# A minibinder against a bifunctional deaminase-reductase domain protein

The site on this bifunctional deaminase-reductase domain protein poses a mixed chemical problem. Aromatic and aliphatic side chains lie among acidic loops, arginines and exposed backbone, so a binder has to cover greasy surface without stranding the polar groups beside it.

Target sequence: MGKVIIGATVSLDGFMNDRHGDISRLYPDFEALRKTEMLQEEIRTTGAVVMGRRSYDMGEGDLTDYEYQVPIFVLTHTVPEKKVKGENDHLRVTFVTDGIESAFQQAKAAAGEKQVTVVGGADTAQQCLRAGLVDEIHMGVVPVLFGEGLRFFAPLVNEQLQLEKIRVFESPTRTDLWFRVAK

Starting binder, 68 residues: MIENLKELSDELVDVGFSKEDISQIFFKLEENGFSLFFADRIYKIVEKNRDKSPKEILKIIEELQKKD

The two are predicted to dock like this:
Amino acid sequence: MGKVIIGATVSLDGFMNDRHGDISRLYPDFEALRKTEMLQEEIRTTGAVVMGRRSYDMGEGDLTDYEYQVPIFVLTHTVPEKKVKGENDHLRVTFVTDGIESAFQQAKAAAGEKQVTVVGGADTAQQCLRAGLVDEIHMGVVPVLFGEGLRFFAPLVNEQLQLEKIRVFESPTRTDLWFRVAK
Amino acid sequence: MIENLKELSDELVDVGFSKEDISQIFFKLEENGFSLFFADRIYKIVEKNRDKSPKEILKIIEELQKKD
């Protein structure tokens, strides 16, 4: 059964943006990011994606050339009227209107033995944590200090969560840390 | 295709965006789960609408963010 993965990119001191709302220092080099072993592994091992409606809408309903060529499950209250573009034999979009548990049941079935990757920000990740659905947390740490900003894990859902380190990926621009959530 | 968020920021300044406007756009990328794909989509929206004011472009981006 596929593992459910959440993740984010943060500064060394744990912030998703600086006090001005700026994230640009977290993403200094797109080509370097694209070439990381971490990102190539995430794409290779993903069998399905679960994303929120806000994330889906950012693509204007067009997933042509989306990096995850797999089934996509969109959590939404209503099915959009505009037809999805970019569907193919591998990427099919399903709009799920009956809750987060249904979305992950379908995504796990579609993913088989591969992982289910959650696409979304801190709010989406918190929903998954509250539902007890998260198997792994994947964090990218960029060598910058923000001093203040938005924290990915605030508020903390469960202070008793235990994490086990499973992998570290090194690259010139970031360190990626993968943890298993102990059950 | 942009190579980093500084390039996107510079393009937005050229179109007339203030630092506050740029921060709002970048926060939407982070708020919805940053990816290279979505960063490119935001860039394409700006390019497609270079004839509009920054406020109009921000409204286009905000209207994509349908409320649940």

All structures and binding outcomes here come from computed models of the complex, and none is a measurement. Each candidate carries one or more binder substitutions and is compared with the reference, the leading design at that point.

## The central loop and the third and fourth helices

The first candidate is N32T+L64T. Binder N32, at the end of the second helix, lies against target R54, S55 and M58, while L64 in the fourth helix rests on target E60. Predicted binding is essentially preserved, and the reference stands. T32 keeps the backbone hydrogen bond to target S55 and the M58 contact but leaves R54. T64 stays on target E60 and hydrogen-bonds to the D57 backbone. Small polar side chains appear tolerable at both positions.

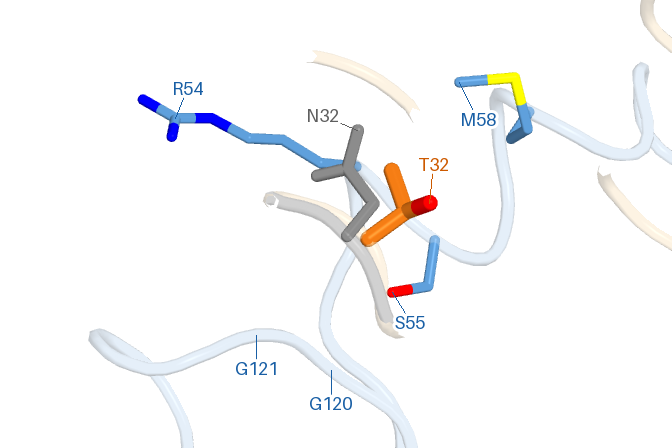
N32T beside target R54, S55 and M58, with the old side chain gray, the new one orange and target residues blue. Each close-up shows one of several predicted models, with close polar atoms joined by dashes; the text follows the consensus of the predictions, so the two can differ.

In F34Y+I45V+L64F, the original F34 sits in the central loop against target Y27 and F30, and I45 and L64 both touch target E60. The candidate is classed as strongly affinity-reducing in the prediction. It yields no dependable bound structure, so the cause could be the added hydroxyl at 34, the reshaped surface over E60, or both.

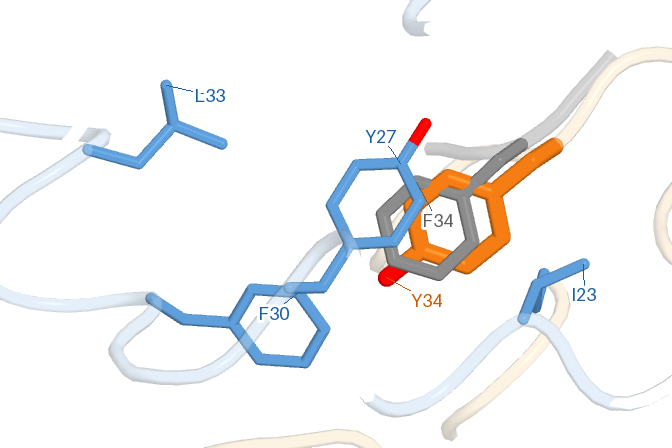
F34Y with target I23, Y27, F30 and L33.

N4V+N32H+F37Y alters N4, which touches target P28, N32 by target S55, and F37, a third-helix ring lying on target L63, D65 and Y66. The modeled hold on the target is far looser, and the binder cannot be placed reliably. Larger side chains at 32 and 37 may crowd the interface, though no substitution is isolated.

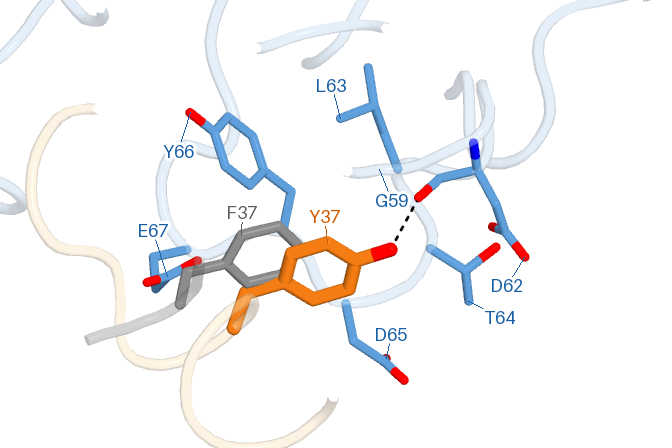
F37Y beside the target loop from D62 to E67.

F37A+Q65H removes that same ring and replaces binder Q65, which touches target R54 and hydrogen-bonds to its backbone. Predicted binding goes down sharply, again without a trustworthy complex. Alanine cannot cover the surface that phenylalanine does, which is a plausible cost, but Q65H may contribute.

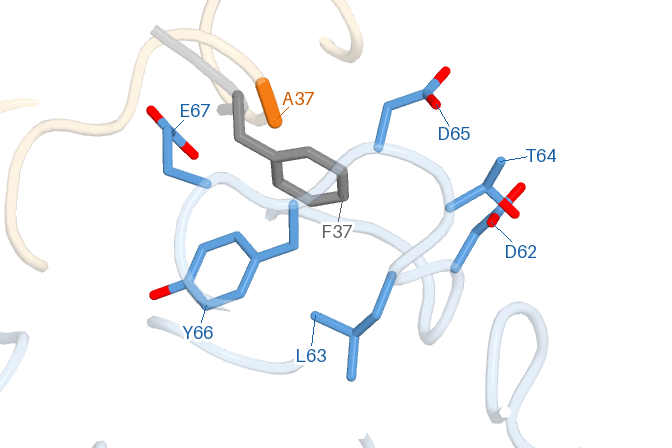
F37A with target L63, D65 and Y66.

## The N-terminus and the aromatic contacts

I2P+E3K changes the binder's opening loop, where I2 leans on target F30 and E3 pairs with it backbone to backbone. Predicted binding is greatly improved, and this candidate becomes the reference. K3 keeps the backbone bond, while P2 only grazes target F30 and binder M1 now lies against it. Binder F27 also gains target N17, although F34 and A39 leave target F30. Proline may stiffen the loop, and lysine may suit the acidic surroundings, but the contacts do not clearly explain so large a gain.

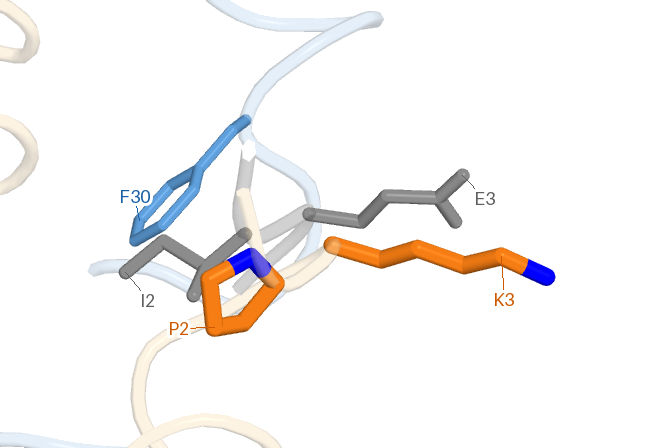
I2P+E3K at target F30.

L5M+F38H involves first-helix L5, nestled among target I23, S24, Y27 and F30, and third-helix F38, which covers target S55, M58 and G59. The models class it as strongly affinity-reducing. M5 retains the leucine's partners. H38 hydrogen-bonds to the target S55 backbone but loses G59, and binder E31 loses its backbone bond to target G121. A smaller, polar ring at 38 is the likelier culprit, although the two substitutions are not separated.

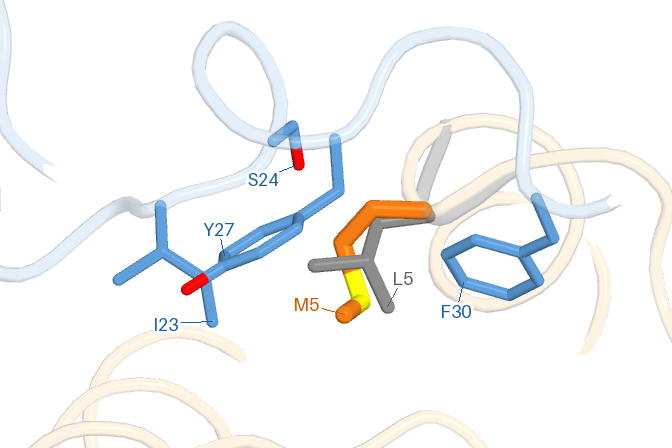
L5M among target I23, S24, Y27 and F30.

In F27D+F34L+K48Q, binder F27 starts against target N17 and L150, F34 touches target Y27, and K48 has no persistent partner. The predicted hold is much looser than that of the reference, with no credible binding mode. Losing both aromatic rings, one of them to a charge near target L150, probably weakens nonpolar packing.

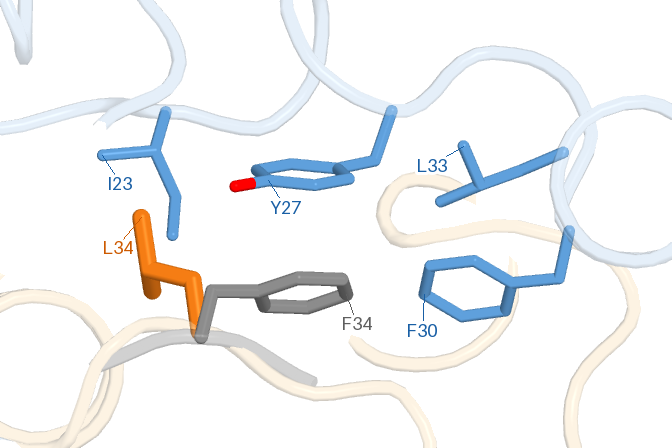
F34L with target I23, Y27, F30 and L33.

L29M+F37V+L64R replaces L29 on target M58, F37 on target L63, D65 and Y66, and L64 on target E60. Computed binding falls steeply. M29 keeps its partner, but V37 gives up the ring's contacts for target E67. R64 forms a salt bridge with target D62, while binder I45 loses target E60. The new polar contacts seem a poor trade for the lost packing, and every replacement of F37 so far belongs to a much weaker prediction.

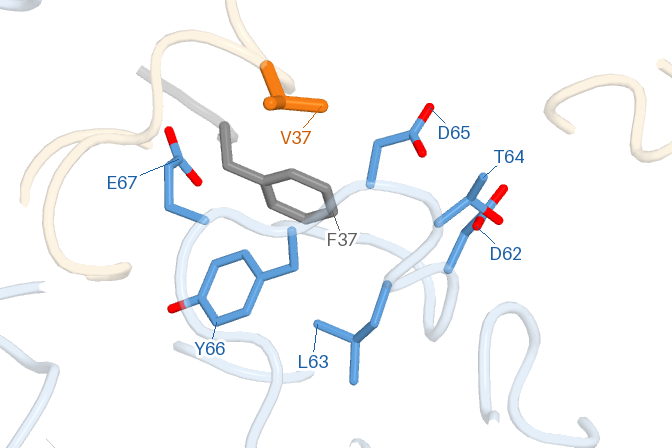
F37V beside target L63, D65, Y66 and E67.

## The second helix and the following loop

E30P+F38H changes binder E30, which touches target M16 and I23 and hydrogen-bonds to Y27, along with F38 over target S55, M58 and G59. Binding is predicted to be severely impaired, and no convincing complex emerges. Proline lacks the amide hydrogen that a helix uses and cannot make glutamate's side-chain hydrogen bond. However, F38H is already under suspicion, so the blame cannot be assigned.

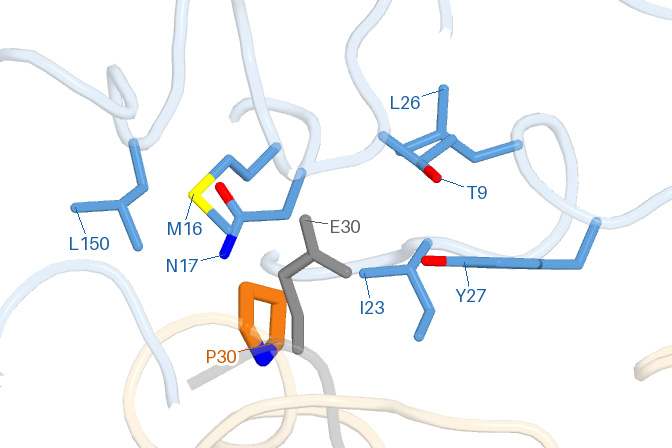
E30P with target M16, I23, Y27 and L150.

K28R+F34Y combines a change at binder K28, which only brushes target M58, with one at F34, next to target Y27. Its predicted class is strongly affinity-reducing, and its position on the target is uncertain. Both candidates containing F34Y fare this way, suggesting that a hydroxyl fits poorly in this nonpolar patch, though neither tests it alone.

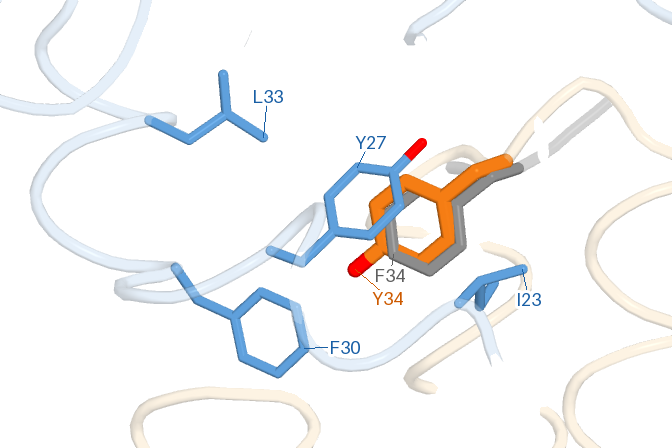
F34Y near target Y27, F30 and L33.

N32S stands alone, shortening a side chain that touches target R54 and S55 in the reference. The modeled hold is tighter, and the substitution joins I2P+E3K in a new reference. S32 keeps the backbone bond to target S55 and contacts M58. Binder E30 gains a hydrogen bond to the target A122 backbone, and S23 one to the H20 backbone, while F27 and L29 lose contacts. A small residue may let the helix settle more favorably, consistent with the earlier candidates carrying threonine and histidine here.

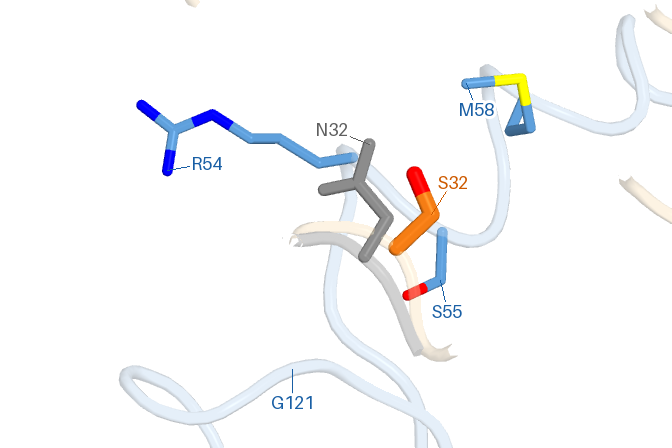
N32S with target R54, S55, M58 and G121.

## The first and third helices and the opening loop

K3T changes the residue whose backbone pairs with target F30. Predicted binding stays about level, and the reference keeps K3. T3 makes the same bond, although binder N4 loses its hydrogen bond to the target P28 backbone. Position 3 seems to work through its main chain, with no need for a positive charge.

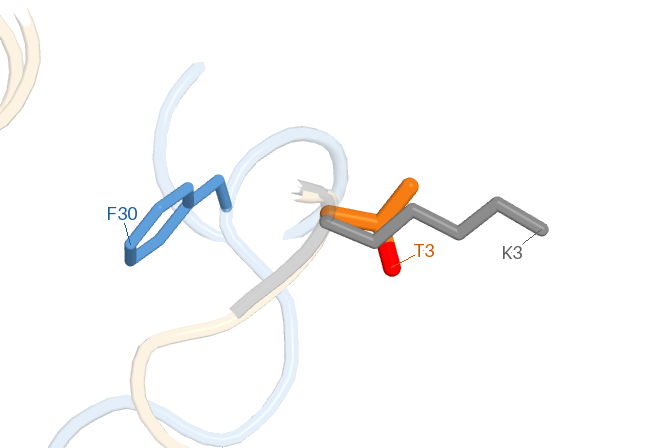
K3T at target F30.

F38M replaces the ring that now spans target S55, M58, G59 and V119. Predicted binding is greatly impaired. M38 keeps S55, M58 and G59 but loses V119, and binder E30 loses target A122 and L150. This single substitution shows that a hydrophobic side chain is not enough in the models. Taken with the histidine results, it suggests a need for a broad, rigid, nonpolar ring.

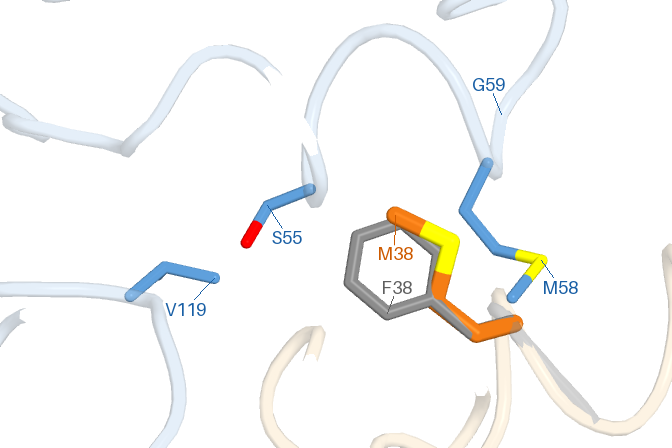
F38M with target S55, M58, G59 and V119.

S9K+E11F+R41K alters first-helix S9 and E11, neither in lasting contact with the target, and third-helix R41, which touches target G59 and engages D62 by a salt bridge and a bond to its backbone. The prediction classes it as affinity-enhancing, and all three substitutions enter the reference. K9 forms a salt bridge with target D22. K41 gives up the D62 salt bridge but hydrogen-bonds to the target backbone at both G59 and D62, while F11 finds no regular partner. Either lysine could plausibly account for the gain, and an indirect effect of F11 is not excluded.

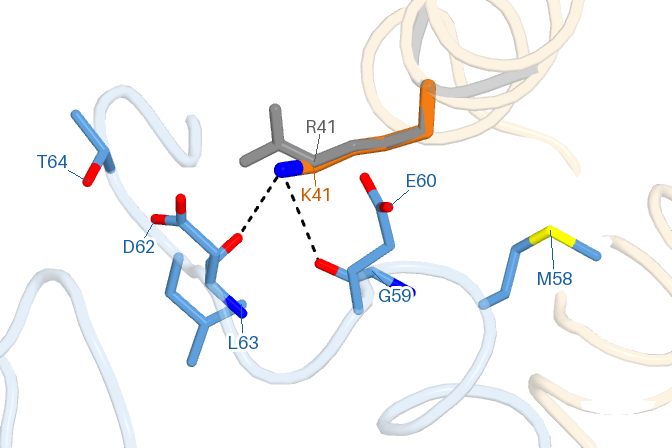
R41K beside target G59, E60 and D62.

V15L enlarges a first-helix residue with no stable target contact. The expected hold is much as it was, so the reference is unchanged. L15 also stays clear of the target, which probably explains the indifference, and a new contact between binder F26 and target S24 brings no evident benefit.

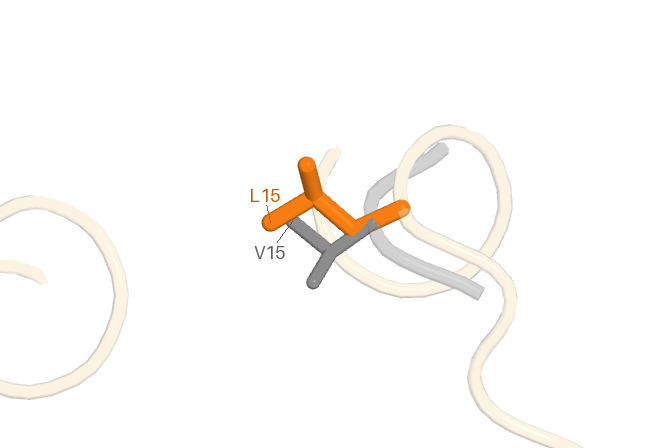
V15L, with no target residue near enough to be drawn.

K41Q+I45T changes K41, bonded to the target backbone at G59 and D62, and I45, which rests on target E60. Predicted binding goes down, and neither substitution is kept. Q41 retains only the G59 bond, T45 hydrogen-bonds to target E60, and binder F38 loses target G59. Removing a positive charge beside this acidic loop is a likely cost, though the loss of isoleucine's bulk may also matter.

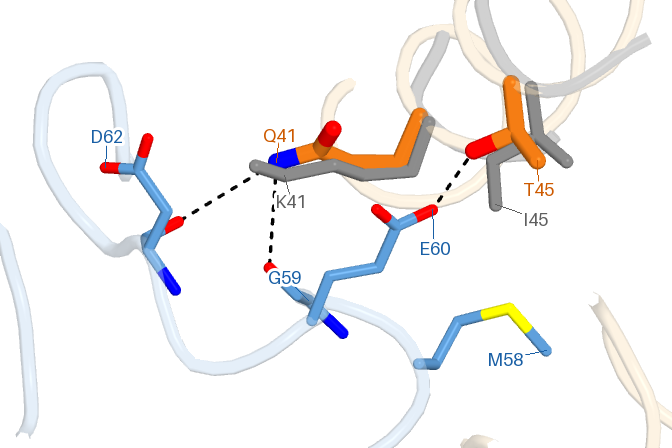
K41Q+I45T with target M58, G59, E60 and D62.

## What the target asks of a binder

The best design carries I2P+E3K+S9K+E11F+N32S+R41K. It is predicted to bind far better than the start, with a confidently modeled interface.

Final binder: MPKNLKELKDFLVDVGFSKEDISQIFFKLEESGFSLFFADKIYKIVEKNRDKSPKEILKIIEELQKKD

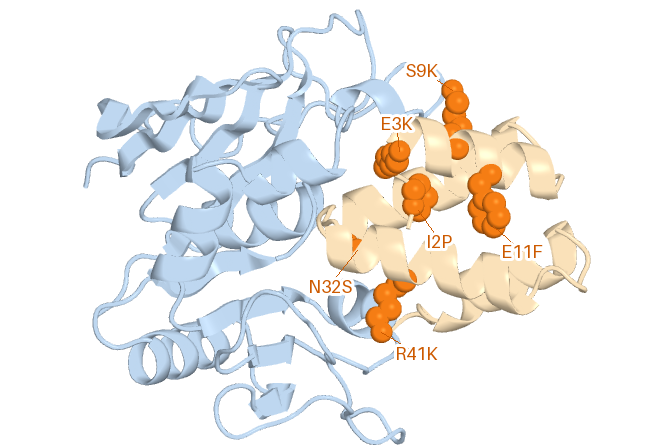
The final complex, with the target pale blue, the binder pale orange and side chains that differ from the start as orange spheres.

The predictions favor phenylalanine at binder position 38, over target S55, M58, G59 and V119. They also favor keeping F34 against target Y27 and F30, and F37 against target L63, D65 and Y66, although these rings are only ever changed alongside other residues. Binder M1, L5 and L36 supply further nonpolar cover for target F30, whose backbone pairs with position 3. Proline at 2 accompanies the largest predicted gain.

Among the polar contacts, the models favor a small serine at binder position 32 beside target S55, and lysines at 9, facing target D22, and 41, facing the G59 to D62 loop. The final model also pairs binder E31 with target R54 and binder D68 with target R53, neither tested by substitution. Positions 3 and 15 tolerate the changes tried. The predictions argue against replacing the interface phenylalanines and, less directly, against proline at 30, a bulky residue at 32 or an uncharged one at 41.